Engineer: The site poses a mixed chemical problem: a binder has to cover tyrosine rings and a small aliphatic patch while accommodating the lysines and acidic residues around them. The target is a HEPN domain-containing protein from Methanobrevibacter, and the binder is an antibody Fv.

Target sequence: MEDIEEYEMGLPNGVGEAMLAHAIEKFDVKLEHSEFGPKLVGSYDELAKAKQFLADAIAERLKELEG

Starting design: VH: EVQLVESGGGLVQPGGSLRLSCAASGFTFSHFQMNWVRQAPGKGLEWVGEIKPKVLGSTTHYAESVKGRFTISRDDSKNSLYLQMNSLKTEDTAVYYCARERDPYIISNDPRWYEGPWGQGTTVTVSS VL: DIVMTQTPLSLSVTPGQPASISCKSSQSLVNIGGITLLNWVLQKPGQSPQRLIYEVSKRDSGVPDRFSGSGSGTDFTLKISRVEAEDVGVYYCMQTLEGLTFGQGTKLEIK

Predicted complex (target, then binder):
Amino acid sequence: MEDIEEYEMGLPNGVGEAMLAHAIEKFDVKLEHSEFGPKLVGSYDELAKAKQFLADAIAERLKELEG
Amino acid sequence: EVQLVESGGGLVQPGGSLRLSCAASGFTFSHFQMNWVRQAPGKGLEWVGEIKPKVLGSTTHYAESVKGRFTISRDDSKNSLYLQMNSLKTEDTAVYYCARERDPYIISNDPRWYEGPWGQGTTVTVSS
Amino acid sequence: DIVMTQTPLSLSVTPGQPASISCKSSQSLVNIGGITLLNWVLQKPGQSPQRLIYEVSKRDSGVPDRFSGSGSGTDFTLKISRVEAEDVGVYYCMQTLEGLTFGQGTKLEIK
Repeated sequence: MEDIEEYEMGLPNGVGEAMLAHAIEKFDVKLEHSEFGPKLVGSYDELAKAKQFLADAIAERLKELEG
Repeated sequence: EVQLVESGGGLVQPGGSLRLSCAASGFTFSHFQMNWVRQAPGKGLEWVGEIKPKVLGSTTHYAESVKGRFTISRDDSKNSLYLQMNSLKTEDTAVYYCARERDPYIISNDPRWYEGPWGQGTTVTVSS
Repeated sequence: DIVMTQTPLSLSVTPGQPASISCKSSQSLVNIGGITLLNWVLQKPGQSPQRLIYEVSKRDSGVPDRFSGSGSGTDFTLKISRVEAEDVGVYYCMQTLEGLTFGQGTKLEIK
């Protein structure tokens, strides 16, 4: 058990269901639900990658809406 | 105990070069963004630049005043942060600090994750 | 660049009395996840900087509860409920949204 190595993050604003499903598929992170909304749980490296993936996906979606 | 220790400061002539080091201990160094901050004599604090964690590609960003002259790097296997300073100017005279920065989105049950340590600083004097 | 403006730049306080320092940012310090990235840093005479407060109002470990931070968006305040002699130094607000930018500093002295 590696409690010190297990990390959590909340979701950035603008994350859709498809984006979230893709992040869970690509990275070794788990979706958990809390009284403050959904969160991702996993190792630091996997969460950091998932965060960057979601940020990039949000930015791409915003470009599509502009165009 | 989370600690940061800067070294490598000294006296150098304008146009010269100097390499600063920051030794980290007490935490998983590779998980943290690192910053260099400086303080000229009698002045306030000024950001020099940053380097992202390894998982984010260790990308760097710099204050405009040092861009093109300073290079930040890290060696995660040695828990060390570096600042290579080239083409030094008298206005680069300062105490240089390293500081770690956690990702605000990520939550840990380790209370040391939330500590905001600064090193003791190392002095660079650029003078003829 | 995000500009941080502190007032006052100097403050002289009788021990036991309150002190208040204002910091204004040129743009919102709220990131995409709703976290406000405003910190307060103290540099005591002859020492390196030490962080007191992060995320507007969260005290670092070992910081006395007489220090409190508040604010939102672009307007922030650090309060010391009862100033003690050990509180002398220069206080900086600092943002971490885009690089690090510091206020000019507020020098706190005891009179």

Where does the starting design sit?

Analyst: All structures and binding changes here are computed predictions, not observations. Numbering runs sequentially along each chain and follows no antibody scheme.

Heavy CDR-H3 spans a target strand and helix. Heavy I107 pairs backbones with target E8, heavy I106 and W113 lie against target Y7 and Y44, and heavy S108 meets target Y7. Heavy D103 forms a salt bridge with target K51, which heavy Y105 also touches. From the other loops, heavy H31 meets target Y44, heavy V55 rests on the helix, and light I32 hydrogen-bonds to target N13. Each mutant is compared with the reference, the best design so far.

Engineer: True or false: heavy N to Q at position 109 would cost the binder some of its binding.

Analyst: False; binding is predicted to be retained. Neither amide makes steady contact with the target from this CDR-H3 position, so the extra methylene probably has little to act on. The starting design remains the reference.

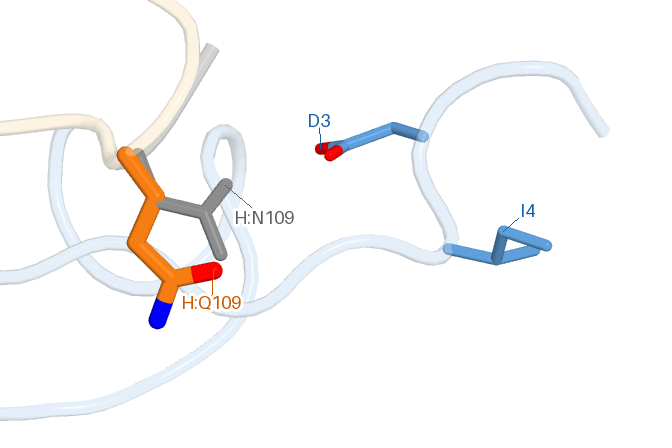
Heavy N to Q at position 109 is shown with target D3 and I4, with the old side chain gray, the new one orange and target residues blue. Each close-up shows one of several predicted models, with close polar atoms joined by dashes; some don't hold up in repeat predictions, and the text doesn't count them.

Engineer: Is the mutant with heavy P to Y at position 53 and heavy S to G at position 108 a weaker or stronger partner?

Analyst: Much stronger, the prediction says. In CDR-H2, proline only grazes target Y44, whereas tyrosine lies against both Y44 and A48, plausibly covering more of the helix. Heavy I106 also gains contact with target A48. Glycine, meanwhile, gives up most of serine's contact with target Y7. This mutant alone cannot divide the credit, and both edits enter the reference.

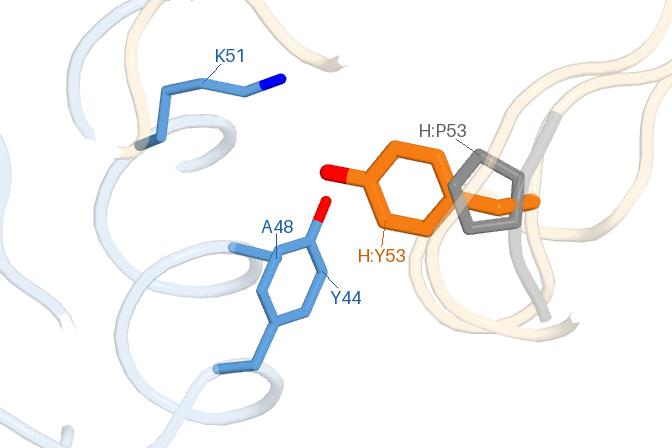
Heavy P to Y at position 53 is shown with target Y44, A48 and K51.

Engineer: Does heavy Y to D at position 105 do anything to binding at all?

Analyst: Yes, it strengthens predicted binding. The tyrosine in CDR-H3 rests against target P12 and K51, while aspartate makes a salt bridge with that lysine, alongside heavy D103. The charge pairing seems to outweigh the packing lost elsewhere, between heavy I107 and target E8 and between heavy W113 and target Y7 and Y44. The edit is carried forward.

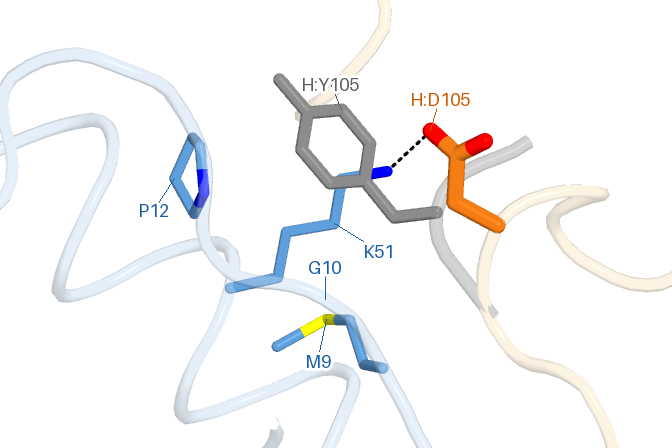
Heavy Y to D at position 105 is shown with target M9, G10, P12 and K51.

Engineer: Does heavy D to K at position 103 confer improved recognition of the target?

Analyst: No, predicted recognition worsens sharply. The aspartate pairs with target K51 and makes a backbone hydrogen bond to target Y44. The mutant cannot be placed reliably on the target, so its contacts are unknown, though repulsion between the lysines is a reasonable inference. The reference keeps aspartate.

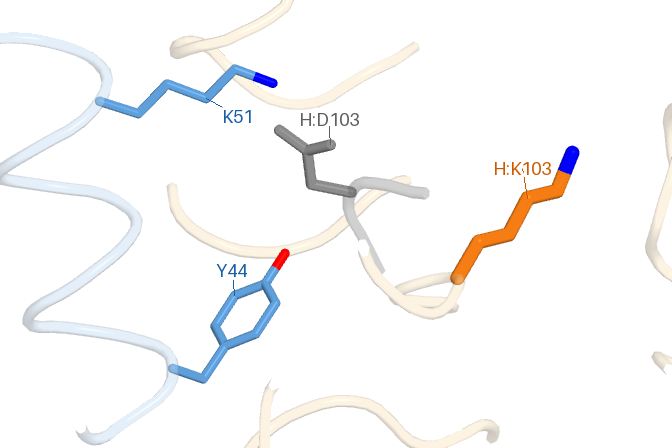
Heavy D to K at position 103 is shown with target Y44 and K51, with the mutant laid onto the reference's pose.

Engineer: What happens to binding with heavy W to R at position 113?

Analyst: It is predicted to go up. In the current reference, this CDR-H3 tryptophan only brushes target Y7, whereas arginine lies against target Y7 and Y44. A flexible chain ending in a flat, positive group suits aromatic rings, which may explain the gain. A close approach between the negative charges of heavy D110 and target E5 also disappears. This mutant becomes the reference.

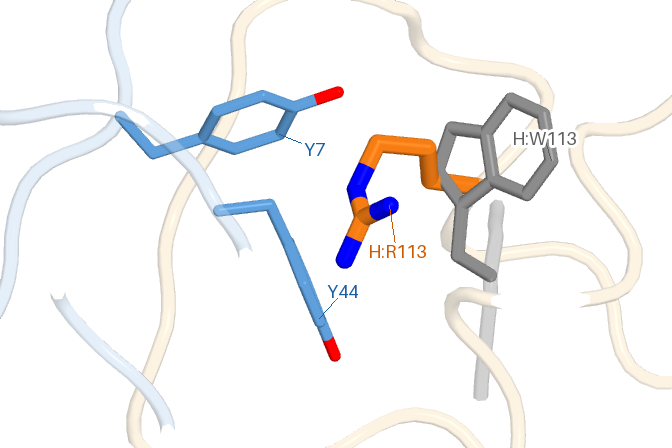
Heavy W to R at position 113 is shown with target Y7 and Y44, with the old binder laid onto the new pose.

Engineer: With heavy H to G at position 31 and heavy D to H at position 110, does the mutant bind more tightly than the reference?

Analyst: No, it is modelled as binding far less tightly. Glycine in CDR-H1 keeps the backbone hydrogen bond to target Y44 but loses histidine's packing against target Y7 and Y44. At heavy 110, aspartate has no steady contact, and histidine only skims target I4 and E5. The missing ring at heavy 31 is the likelier cause, but the edits are not separated. Neither is kept.

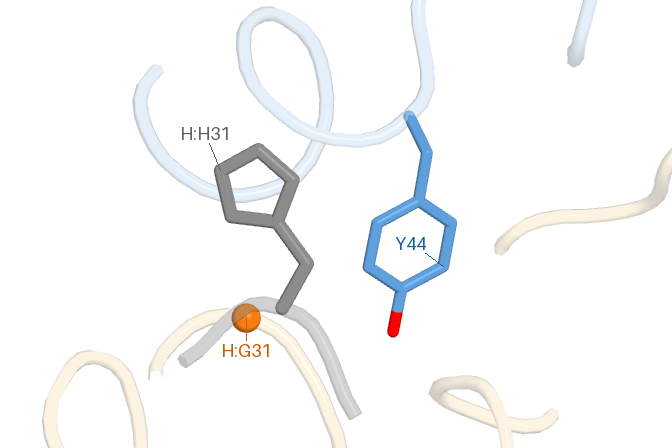
Heavy H to G at position 31 is shown with target Y44, with the old binder laid onto the new pose.

Engineer: True or false: heavy I to T at position 106, together with heavy D to Y at position 110, would cost some binding.

Analyst: True, a great deal of predicted binding is lost. Heavy I106 nestles among target Y7, Y44, L47 and A48, while heavy D110 has no stable partner. Smaller, polar threonine should suit that hydrophobic patch poorly. However, the mutant has no dependable modelled arrangement, and either edit could contribute. The reference stands.

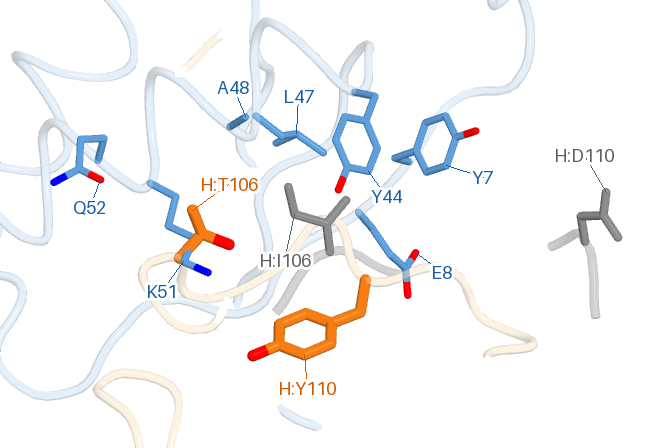
Heavy I to T at position 106 and D to Y at position 110 are laid onto the reference's pose, with target Y7, E8, Y44, L47, A48, K51 and Q52.

Engineer: Is the mutant with heavy G to S at position 108 a weaker or stronger partner?

Analyst: Weaker, it appears from the prediction. Serine regains contact with target Y7, which glycine hardly reaches, so the contacts do not explain the loss. Perhaps the loop needs glycine's backbone freedom or its small size. This reversal shows that glycine contributes in its own right, and it stays.

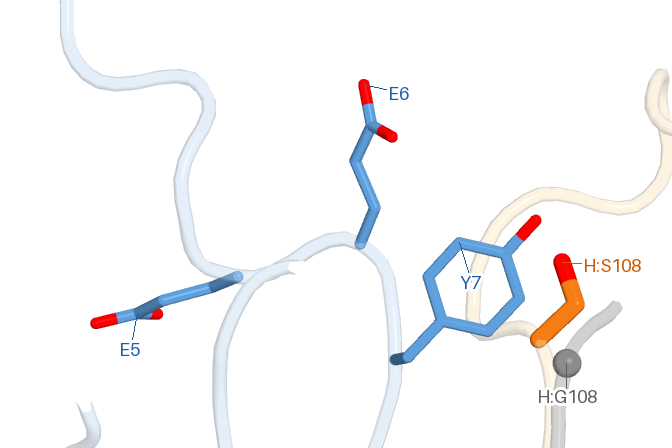
Heavy G to S at position 108 is shown with target E5, E6 and Y7.

Engineer: Do heavy I to L at position 107 and light G to Y at position 34 do anything to binding at all?

Analyst: Not really; the pair is predicted to be neutral. Leucine keeps the backbone pairing with target E8 but loses isoleucine's packing there. In light CDR-L1, tyrosine rests against target N13 and hydrogen-bonds to it, where glycine makes only glancing contact. A loss and a gain may cancel, or both may matter little. Neither edit is carried forward.

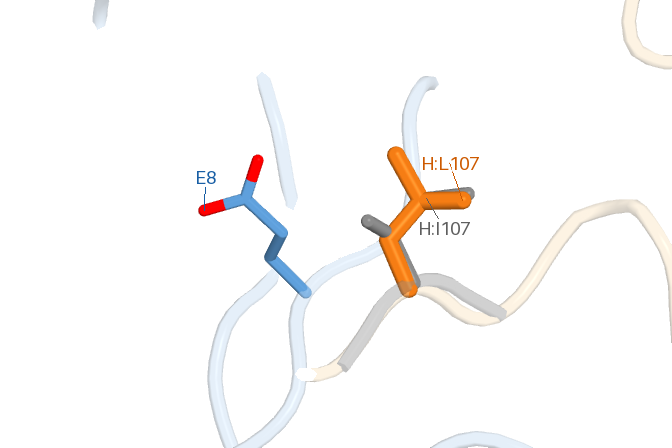
Heavy I to L at position 107 is shown with target E8.

Engineer: Does heavy G to L at position 108 confer improved recognition?

Analyst: No, computed recognition is far worse. Leucine replaces glycine's faint touch on target Y7 with packing against E5 and Y7, and heavy N109 now meets target Y7 and E8. However, heavy E115 comes close to the like charge of target E5. The added bulk may push the loop into a less favorable arrangement. The reference is unchanged.

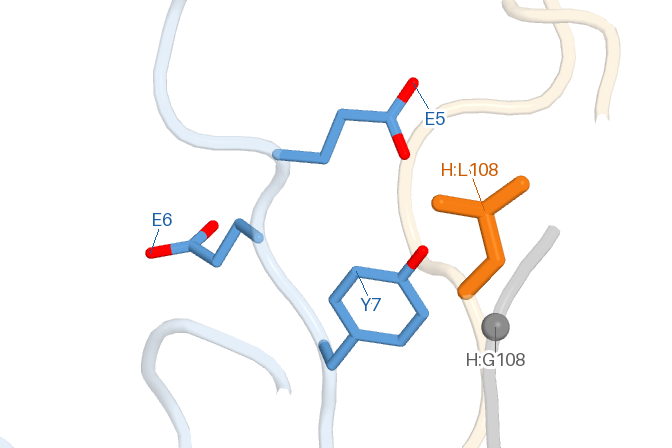
Heavy G to L at position 108 is shown with target E5, E6 and Y7.

Engineer: What happens to binding with heavy D to Q at position 103?

Analyst: It is expected to fall steeply. The salt bridge to target K51 disappears, glutamine only brushes target Y44 and K51, and the binder shifts on the target. Since neutral glutamine and positive lysine both fare badly, the negative charge is probably what this position supplies. Aspartate stays.

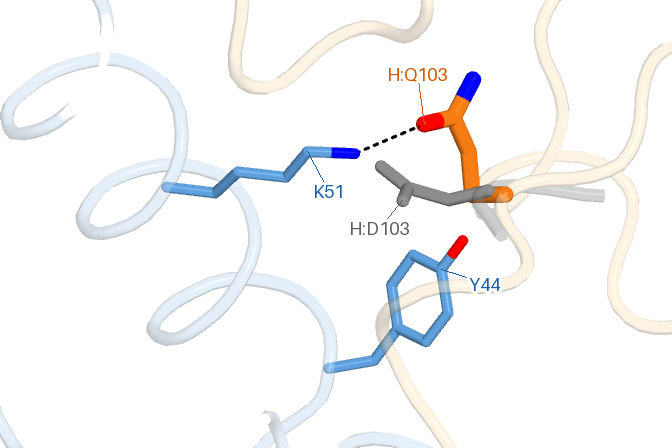
Heavy D to Q at position 103 is shown with target Y44 and K51.

Engineer: Does the mutant with heavy G to F at position 108 bind more tightly than the reference?

Analyst: No, far less tightly, as modelled. Phenylalanine presses against target Y7 where glycine only grazes it, and heavy N109 gains contact with the same ring. As with serine and leucine, added contact accompanies a poorer result, suggesting a cost in loop shape. The edit is dropped.

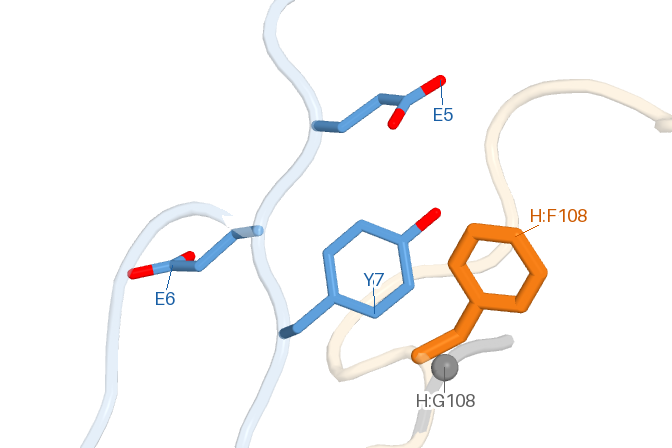
Heavy G to F at position 108 is shown with target E5, E6 and Y7.

Engineer: True or false: heavy H to M at position 31 would cost some binding.

Analyst: True, and the predicted loss is large. The backbone hydrogen bond to target Y44 survives, but methionine lies against target A48 and K49, abandoning histidine's contacts with Y7 and Y44. Glycine here loses the same packing, so contact with the target tyrosines seems to matter beyond the backbone bond. The reference keeps histidine.

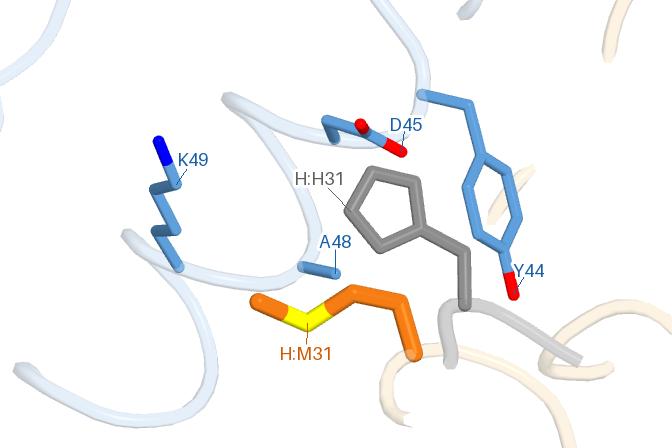
Heavy H to M at position 31 is shown with target Y44, D45, A48 and K49, with the old binder laid onto the new pose.

Engineer: Is the mutant with heavy Y to F at position 53 and heavy D to Q at position 103 a weaker or stronger partner?

Analyst: Much weaker, by prediction. Phenylalanine covers target Y44 and A48 as tyrosine does, while glutamine again loses the salt bridge to target K51. The glutamine edit is very damaging alone and could account for this result, leaving the value of the tyrosine hydroxyl unresolved. Neither edit is kept.

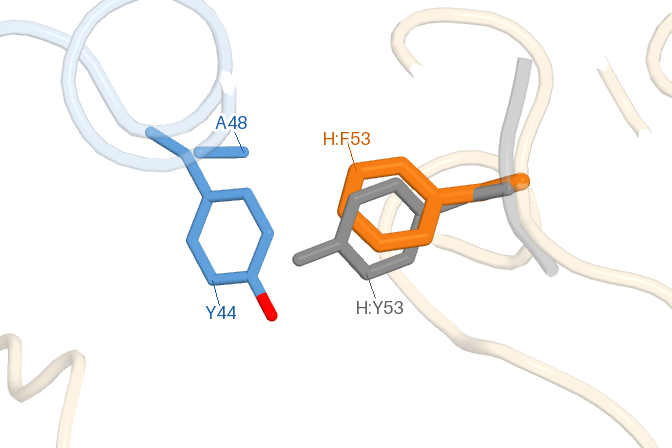
Heavy Y to F at position 53 is shown with target Y44 and A48.

Engineer: Does heavy G to I at position 108 do anything to binding at all?

Analyst: Yes, it greatly weakens computed binding. Isoleucine makes fuller contact with target Y7 than glycine does, heavy N109 joins it, and heavy D110 pairs backbones with target E6. Those gains do not explain the decline. A beta-branched residue restricts its backbone, which fits the idea that this loop needs glycine's freedom. The reference holds.

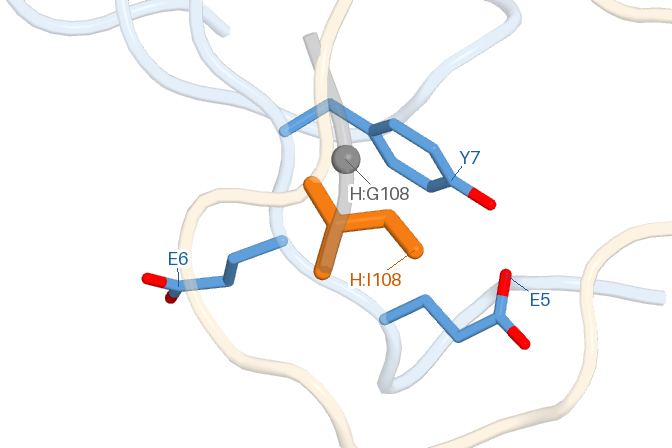
Heavy G to I at position 108 is shown with target E5, E6 and Y7.

Engineer: Does heavy V to K at position 55 confer improved recognition?

Analyst: No, predicted recognition worsens greatly. Valine in CDR-H2 rests against target D45 and K49. Lysine loses the D45 contact and lies against K49, bringing positive charges together. Heavy D110 also approaches the like charge of target E5. Repulsion probably outweighs a new contact between light I32 and target G10. Valine stays.

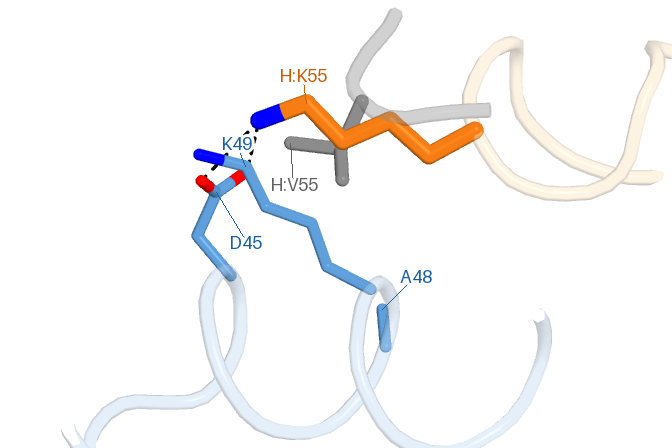
Heavy V to K at position 55 is shown with target D45, A48 and K49.

Engineer: Which design is best overall?

Analyst: The one carrying heavy P to Y at position 53, Y to D at position 105, S to G at position 108 and W to R at position 113, with the light chain unchanged. Its predicted binding is far better than the start's, with moderate confidence in the modelled interface.

Final design: VH: EVQLVESGGGLVQPGGSLRLSCAASGFTFSHFQMNWVRQAPGKGLEWVGEIKYKVLGSTTHYAESVKGRFTISRDDSKNSLYLQMNSLKTEDTAVYYCARERDPDIIGNDPRRYEGPWGQGTTVTVSS VL: DIVMTQTPLSLSVTPGQPASISCKSSQSLVNIGGITLLNWVLQKPGQSPQRLIYEVSKRDSGVPDRFSGSGSGTDFTLKISRVEAEDVGVYYCMQTLEGLTFGQGTKLEIK

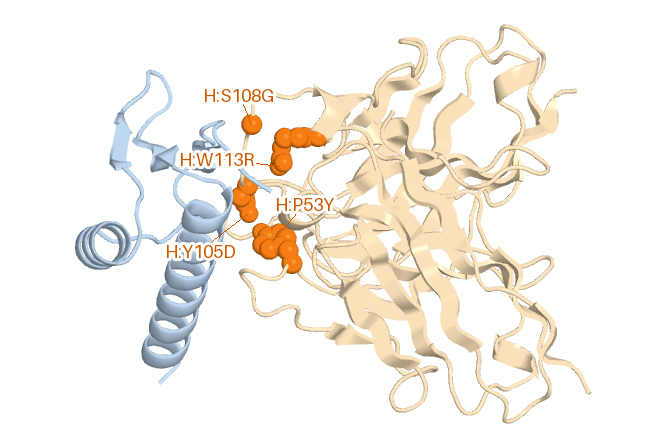
The whole final complex is shown with the target pale blue, the binder pale orange and the side chains that differ from the start as orange spheres.

Engineer: What does this target want from a binder?

Analyst: The predictions favor surrounding target Y7 and Y44 with histidine at heavy 31, hydrophobic isoleucine at heavy 106 and arginine at heavy 113, plus an aromatic ring at heavy 53 over target Y44 and A48. The evidence for heavy 53 and 106 is less direct, since neither changes alone. They also favor aspartates at heavy 103 and 105 to pair with target K51, uncharged valine at heavy 55, and glycine at heavy 108. Backbone hydrogen bonds from heavy 107 to target E8 and from light 32 to target N13 complete the modelled interface.

The predictions argue against neutralizing or reversing the charge at heavy 103, placing a positive charge beside target K49, giving up the ring at heavy 31, or adding a side chain at heavy 108, even one that touches more of the target.